The target was the acetolactate synthase small subunit: MGRMSHTFSLVIHNEPSVLLRISGIFARRGYYISSLHLNEKDTSGVSEMKLTAVCTENEATLLVSQLKKLIDVLQVNKL

The starting antibody Fv, with residues prefixed H: for the heavy chain or L: for the light chain and numbered sequentially along each, was: VH: EVTLKESGPALVKPTQTLTLTCTFSGFPFNSVLDILGWIRQPPGKALEWLANIYAYGLKDYNPSLKNRLTISKDTSKNQVVLTMTNMDPVDTATYYCARLRFGAFDVWGQGTMVTVSS VL: DIQMTQSPSSLSASVGDRVTITCLASEDIEGELAWYQQKPGKAPKLLIYAASTLHSGVPSRFSGSGSGTDYTLTISSLQPEDFATYYCQQDDDLPITFGGGTKVEIK

The predicted pose of the binder on its target:
């Protein structure tokens, strides 16, 4: 029962569907995103994103692995 | 209390388009966690996933069939619709609507048998 | 695509036997595995999700285990109503894929 807030830091391409694809990873596994912050890096087509979700430590590790599989997700770190 | 019921034609001719409807009840299909999918099973063979639709509009398609499949929803009628173009006898199968939760299909419809034959 | 290989393809066992069914994934699926029971003419029924979590209403004689690529469904004491075909399924990566099935016959 170690469910707690976990924050993920992502670097992503600014592609039209990337936010939907990220959200789908959480939805398929039943994880609710409690907050999402997107900070666009002006030039290069890259953005930084912070996501917070309530899950266990093991679930957070799995989410990092799943997010890394997305072609438009360039970096994922668990904070 | 969650129920899913598939409907559509029992017989389709080769090259025709199949339209299947899943009518759901017992939940409003409006949560970020609500996902419905379609799975088929040829007689005597294994299950094959076709498509998912999320309450917020995202759609996933099996890439081997992506150019033939369209999934949509009509929330005013509590329906999800699958359209599959250019049907072939190898597409003969029972088609199931199912709800995805926690990476697994926890509620299934009874299935509808679709035969593709001249 | 992640291929799911089930073994055996069929088996016969007596009431009361311990039955073990294996599912091998072609790559690490990180515990994102479900097991289904299907009786002739019926839709599949979810037994286990997340590799080892028993779905609500499923008898405790069913259990799941495994990690990485190797997963197992165990029926600790086979009952007459357990005659069915069993399927594994992964949702680690799209497309969602199923195993080829294991038919369990009771003698």
């Amino acid at each position: 029962m170690g469910r707690m807030s976990h924050t993920f830091s992502l670097v992503i391409h600014n592609e039209p569907s990337v936010l939907l694809r990220i959200s789908g990873i959480f939805a398929r596994r039943g994880y609710y995103i409690s907050s999402l912050h997107l900070n666009e890096k002006d030039t290069s087509g890259v953005s930084e994103m912070k996501l917070t979700a309530v899950c266990t430590e093991n679930e957070a590790t799995l989410l990092v692995s799943q997010l890394k599989k997305l072609i438009d997700v360039l970096q994922v770190n668990k904070l | 209390e969650v129920t899913l019921k598939e409907s559509g034609p029992a017989l389709v001719k080769p090259t025709q388009t199949l339209t299947l409807t899943c009518t759901f009840s017992g939940f409003p299909f409006n949560s970020v966690l609500d996902i419905l999918g379609w799975i088929r099973q040829p007689p005597g063979k294994a299950l094959e996933w076709l498509a998912n639709i999320y309450a917020y509009g995202l759609k996933d398609y099996n890439p081997s069939l992506k150019n033939r499949l369209t999934i949509s929803k009509d929330t005013s009628k509590n329906q999800v619709v699958l359209t599959m173009t250019n049907m072939d006898p190898v597409d003969t199968a029972t088609y199931y609507c199912a709800r995805l939760r926690f990476g697994a299909f926890d509620v299934w419809g009874q299935g509808t048998m679709v035969t593709v034959s001249s | 695509d992640i291929q799911m290989t089930q073994s055996p393809s069929s088996l016969s066992a007596s009431v009361g036997d311990r039955v073990t069914i294996t599912c091998l994934a072609s790559e690490d699926i990180e515990g994102e595995l479900a097991w289904y029971q299907q009786k002739p003419g019926k839709a599949p029924k979810l037994l286990i999700y997340a590799a080892s979590t028993l779905h609500s209403g499923v008898p405790s004689r069913f259990s799941g285990s495994g990690s990485g690529t190797d997963y197992t469904l165990t029926i600790s004491s086979l009952q007459p109503e357990d005659f069915a075909t069993y399927y594994c399924q992964q949702d680690d990566d799209l497309p969602i894929t199923f195993g080829g099935g294991t038919k369990v016959e009771i003698k």

All structures were predicted, and every binding outcome was computed from them rather than measured.

The first mutant, with phenylalanine in place of H:Tyr54 and asparagine in place of L:Asp91, was predicted to bind worse than the starting design and was dropped. The mutations removed a hydroxyl from CDR-H2 and a negative charge from CDR-L3. Neither design could be placed reliably on the target, so contacts offered no explanation. The starting design remained the incumbent, the best design so far.

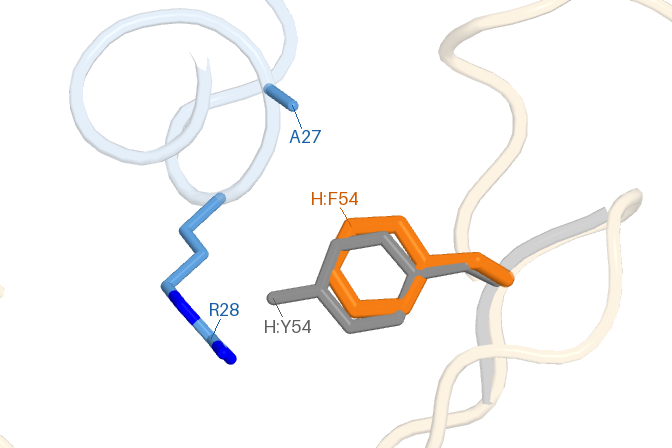
Phenylalanine in place of H:Tyr54 near target Ala27 and Arg28, with the old binder laid onto the new pose (old side chain gray, new orange, target residues blue). Dashes in these pictures mark polar contacts in a single prediction; the text counts only contacts that most of the models share.

With threonine in place of H:Leu58, binding was expected to be weaker than the incumbent's. The shorter, more polar side chain offered less hydrophobic surface in CDR-H2, but without a dependable pose the loss could not be traced to a contact.

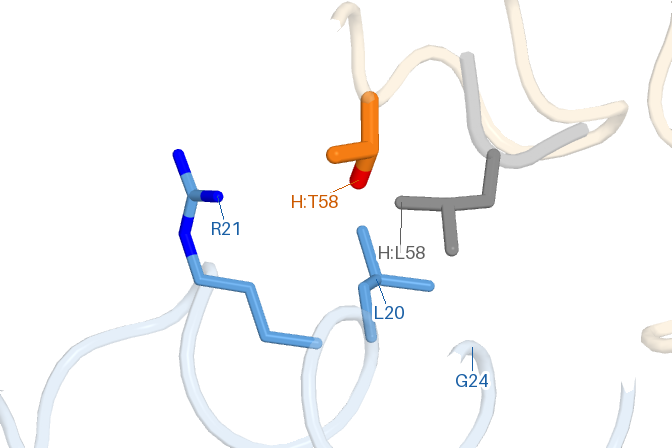
Threonine in place of H:Leu58, near target Leu20, Arg21 and Gly24.

Next came leucine in place of H:Ile35 together with valine in place of L:Leu94. The pair hurt predicted binding. Both mutations kept hydrophobic character, moving a branch point in CDR-H1 and shortening a side chain in CDR-L3. The pose remained uncertain, and their effects could not be separated.

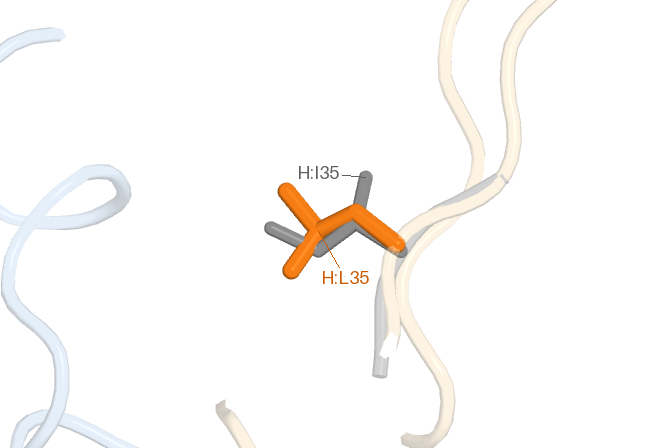
Leucine in place of H:Ile35, with the old binder laid onto the new pose and no target residue close enough to draw.

Scoring of tryptophan in place of L:Asp91 and glutamate in place of L:Asp92 put the mutant below the incumbent in predicted binding. One CDR-L3 carboxylate gave way to a bulky ring, while its neighbor moved farther from the backbone. Again, no reliable complex emerged to show which change mattered.

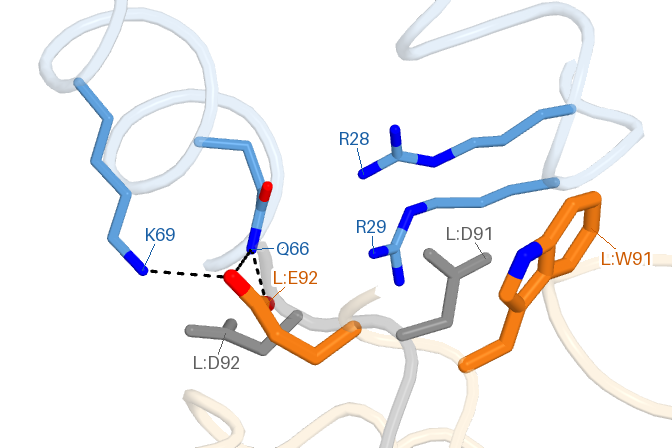
Tryptophan in place of L:Asp91 and glutamate in place of L:Asp92, near target Arg28, Arg29, Gln66 and Lys69.

Following the introduction of phenylalanine in place of H:Leu58 and tyrosine in place of H:Phe102, the complex showed impaired predicted binding. These mutations enlarged a CDR-H2 side chain and added a hydroxyl in CDR-H3. The binding geometry stayed unresolved, as did the cause of the loss.

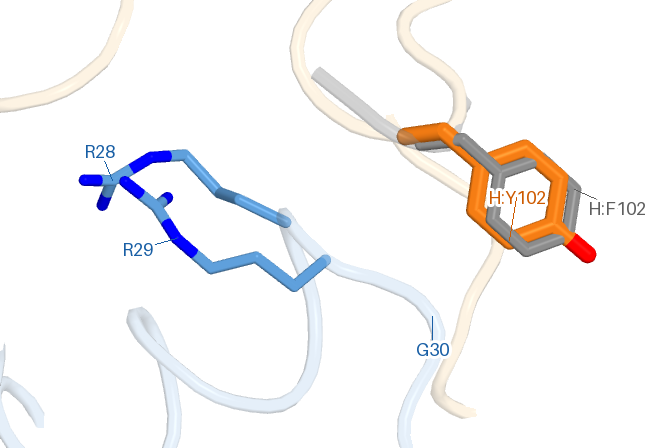
Tyrosine in place of H:Phe102, near target Arg28, Arg29 and Gly30.

The mutant with asparagine in place of H:Leu33 and tyrosine in place of H:Ile35 was predicted to bind worse and was set aside. Two aliphatic CDR-H1 residues had become a small amide and a large aromatic. With no trustworthy pose and two simultaneous mutations, neither could be blamed individually.

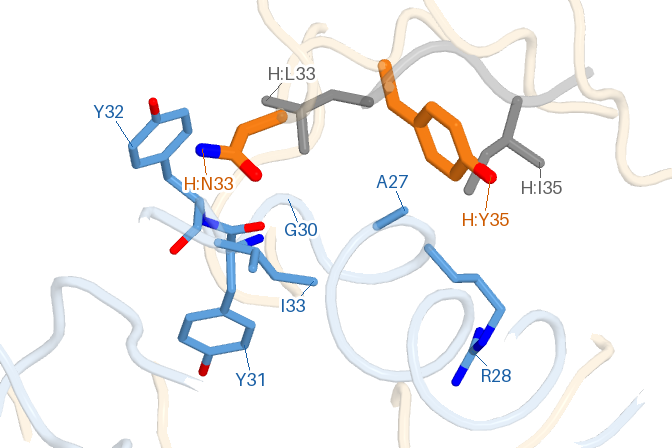
Asparagine in place of H:Leu33 and tyrosine in place of H:Ile35, near target Ala27, Arg28, Gly30 and Tyr32.

With phenylalanine in place of H:Val32, binding was expected to be far stronger than the incumbent's. The Fv now adopted a well-defined pose, in which the new CDR-H1 ring lay against Ser23, Phe26 and Ala27 on a target helix and Tyr32 and Ile33 in the following loop. Phenylalanine probably spanned a largely hydrophobic patch that valine was too short to cover. This mutant became the incumbent.

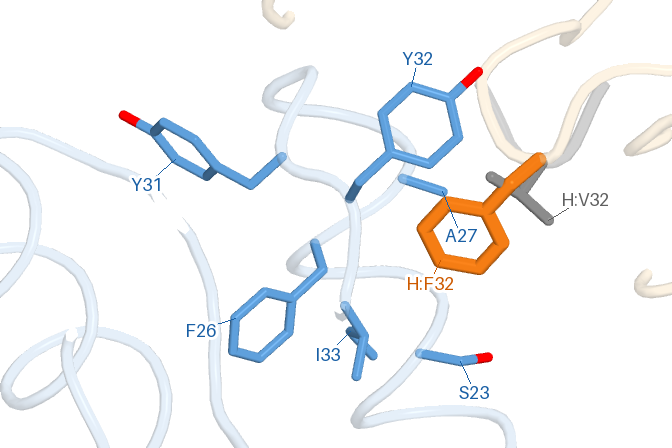
Phenylalanine in place of H:Val32, near target Ser23, Phe26, Ala27, Tyr32 and Ile33.

The next mutation was valine in place of H:Leu33. It hurt predicted binding severely. Leucine had rested against target Ala27, Gly30 and Tyr32, whereas the valine mutant could no longer be positioned with confidence. Valine branches directly beside the backbone, which may have disturbed the shape of CDR-H1 or its fit against the target loop.

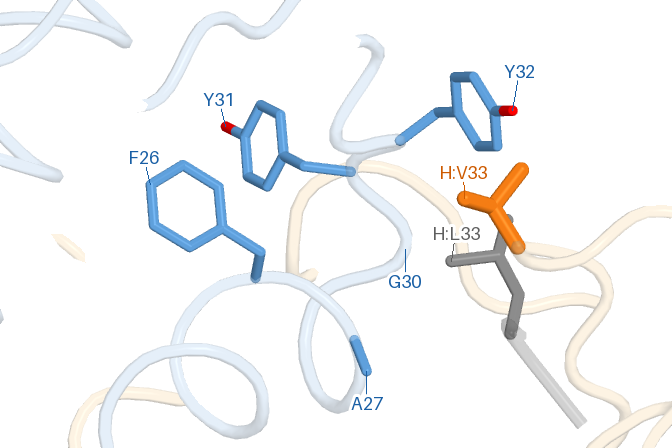
Valine in place of H:Leu33, near target Ala27, Gly30 and Tyr32.

Scoring of asparagine in place of H:Leu33 put predicted binding about level with the incumbent, which was retained. Asparagine kept the contact with target Gly30 and hydrogen-bonded to the backbone of target Ala27. Contacts with target Tyr32 were lost here and at H:Ser31 and H:Phe32, while H:Tyr56 reached target Leu20 and L:Glu30 reached target Leu62. Asparagine branches at the same carbon as leucine, suggesting that shape mattered more here than hydrophobicity.

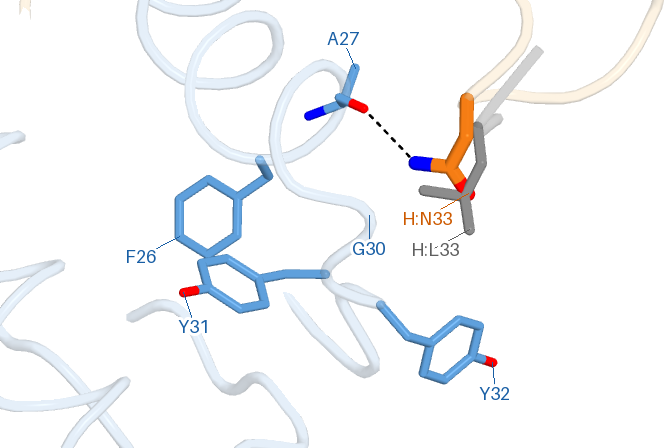
Asparagine in place of H:Leu33, near target Ala27, Gly30 and Tyr32.

With tyrosine in place of H:Ser31, the modelled complex showed impaired binding. This CDR-H1 serine had hydrogen-bonded to target Tyr32, but the tyrosine made no consistent target contact, and H:Leu33 also lost touch with target Tyr32. New CDR-H2 contacts with target Leu20 and Arg21 apparently did not compensate. The ring was probably too large to put its hydroxyl where serine's had been.

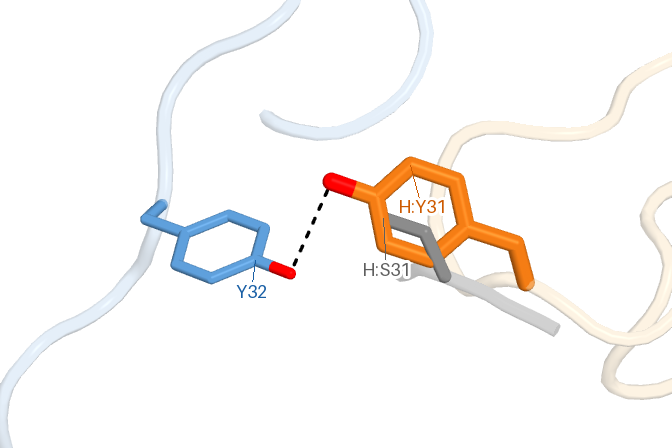
Tyrosine in place of H:Ser31, near target Tyr32.

The mutant with phenylalanine in place of H:Tyr56 was predicted to bind better and became the incumbent. The CDR-H2 tyrosine had touched and hydrogen-bonded to target Ser23. Phenylalanine gave up that bond but lay across target Leu20, Ser23 and Ala27, suggesting that this helix face suited a fully nonpolar ring. Elsewhere, L:Glu30 gained a hydrogen bond to target Gln66, and L:Glu32 lost its packing against target Arg29.

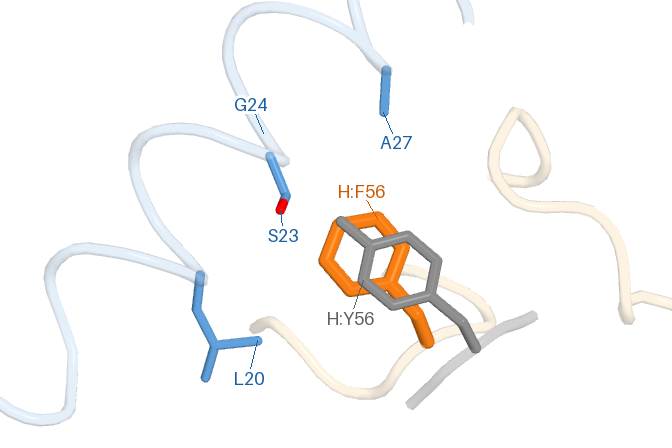
Phenylalanine in place of H:Tyr56, near target Leu20, Ser23, Gly24 and Ala27.

For the mutant with leucine in place of L:Glu32, binding was expected to be stronger than the incumbent's. The CDR-L1 glutamate had formed a salt bridge with target Arg29. Leucine instead nestled against target Arg29, Leu62 and Gln66, while L:Asp91 took over the salt bridge. Added nonpolar contact, with the arginine still paired, plausibly outweighed the hydrogen bonds lost from H:Tyr54 and the H:Phe102 backbone to target Arg28, and from L:Glu30 to target Gln66. The mutation was carried forward.

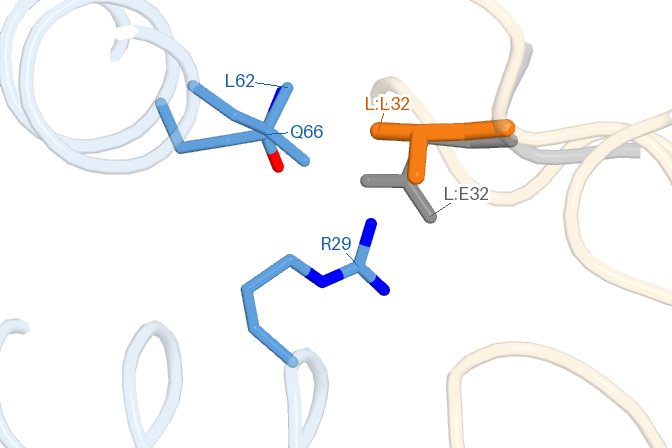
Leucine in place of L:Glu32, near target Arg29, Leu62 and Gln66.

Next came aspartate in place of H:Ser31 together with serine in place of L:Asp93. The pair helped predicted binding, and both were kept in the new incumbent. H:Asp31 preserved the hydrogen bond to target Tyr32 and also pressed against that residue. In CDR-L3, L:Asp93 had only grazed target Arg28 and Lys69, and serine merely brushed the latter. H:Leu58 gained contact with target Arg21, while L:Glu30 formed a hydrogen bond to target Gln66 and a salt bridge with target Lys69. The gain could not be assigned to either mutation alone.

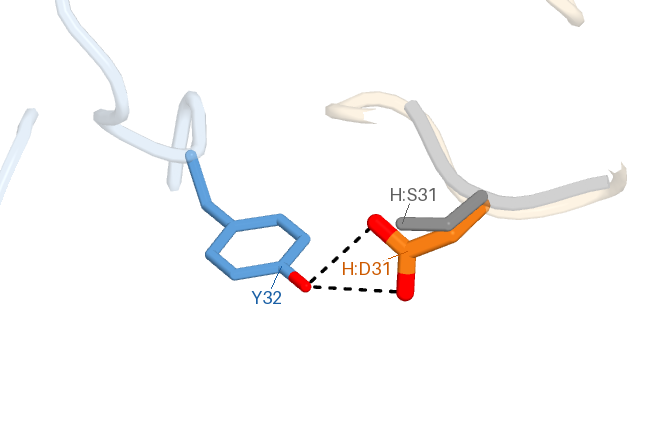
Aspartate in place of H:Ser31, near target Tyr32.

Scoring of isoleucine in place of H:Asp31 put predicted binding below the incumbent's. Lacking a polar side chain, isoleucine lost the hydrogen bond to target Tyr32 and scarcely reached that residue. H:Phe32 also lost contact with target Ile33, and H:Leu33 with target Tyr31. Together with the tyrosine result, this suggested that a small hydrogen-bonding residue here helped seat CDR-H1 against the target loop.

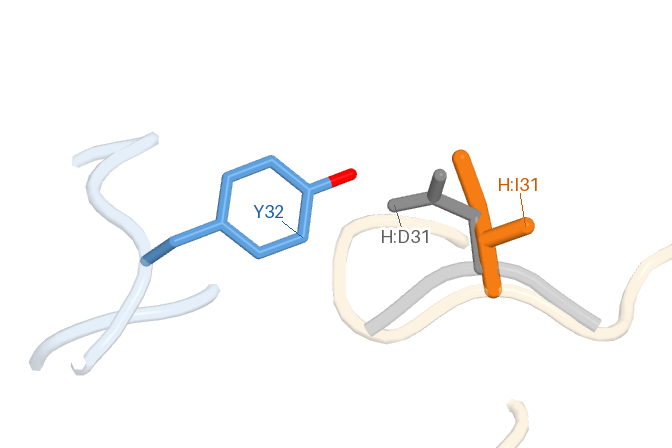
Isoleucine in place of H:Asp31, near target Tyr32.

Following the introduction of tyrosine in place of L:Asp91, the modelled complex showed impaired binding. Aspartate had formed salt bridges with target Arg28 and Arg29 and a backbone hydrogen bond to the latter, whereas tyrosine only skimmed target Arg29 and Gln66. Target Arg28 found new partners in H:Tyr54 and H:Asp60, but L:Glu30 lost its bonds to target Gln66 and Lys69. A compact negative charge seemed to suit the adjacent arginines, consistent with the earlier double mutants carrying asparagine or tryptophan here.

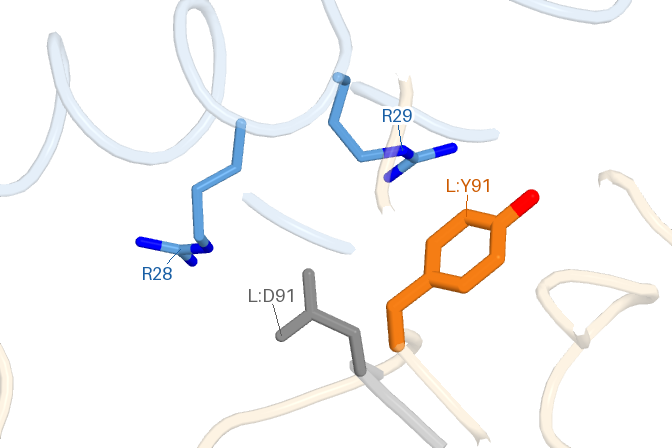
Tyrosine in place of L:Asp91, near target Arg28 and Arg29.

The mutant with glutamine in place of both H:Leu33 and L:Asp92 was predicted to bind far worse and was dropped. H:Leu33 had covered target Ala27, Gly30, Tyr31 and Tyr32, but glutamine touched only Gly30, hydrogen-bonding to its backbone. H:Asp31 and H:Phe32 also disengaged from target Tyr32. L:Gln92 kept a hydrogen bond to target Gln66 and gained a backbone bond to target Arg29, but lost aspartate's backbone bond to target Gln66 and salt bridge with target Lys69. Either mutation, or both, could have caused the decline.

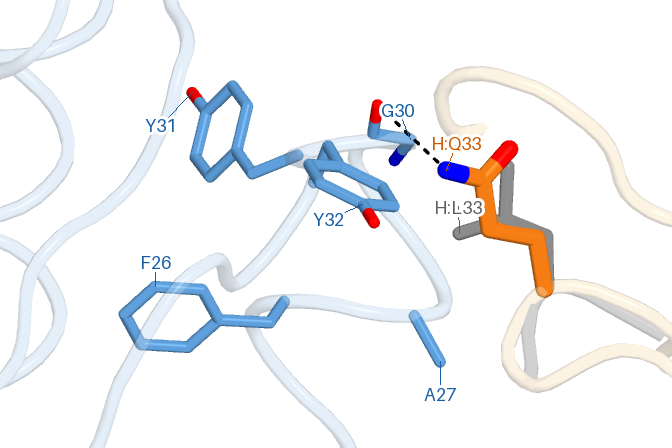
Glutamine in place of H:Leu33, near target Ala27, Gly30, Tyr31 and Tyr32.

The best design overall carried aspartate in place of H:Ser31, phenylalanine in place of both H:Val32 and H:Tyr56, leucine in place of L:Glu32, and serine in place of L:Asp93. Its interface was modelled with confidence, and it was predicted to bind far better than the starting design. Its sequence was: VH: EVTLKESGPALVKPTQTLTLTCTFSGFPFNDFLDILGWIRQPPGKALEWLANIYAFGLKDYNPSLKNRLTISKDTSKNQVVLTMTNMDPVDTATYYCARLRFGAFDVWGQGTMVTVSS VL: DIQMTQSPSSLSASVGDRVTITCLASEDIEGLLAWYQQKPGKAPKLLIYAASTLHSGVPSRFSGSGSGTDYTLTISSLQPEDFATYYCQQDDSLPITFGGGTKVEIK

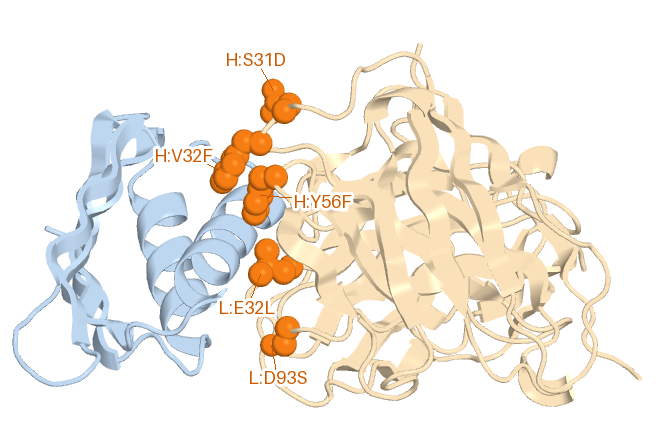
The whole final complex, with the target pale blue, the binder pale orange and the side chains that differ from the start as orange spheres.

Overall, the predictions favored a binder that covered the target's helix and loop from Leu20 to Ile33 with mostly nonpolar side chains and met its basic residues with carboxylates. Phenylalanine at H:32, lying across the helix–loop junction, gave the largest gain. Beside it, H:31 favored a small hydrogen-bonding partner for target Tyr32, and H:33 accepted leucine or the similarly shaped asparagine. Phenylalanine at H:56 and leucine at L:32 outranked their more polar predecessors, even though each gave up a direct polar bond.

The charged part of the modelled interface centered on L:Asp91, paired with target Arg28 and Arg29. L:Glu30 and L:Asp92 engaged target Gln66 and Lys69, and H:Asp60 paired with target Arg21, although their individual contributions were not isolated. The same caveat applied to H:Ile35, H:Tyr54, H:Leu100 and L:Leu94, which surrounded target Arg28. The predictions disfavored bulky or nonpolar residues at H:31, valine at H:33, threonine at H:58 in the starting design, and an aromatic ring in place of the carboxylate at L:91.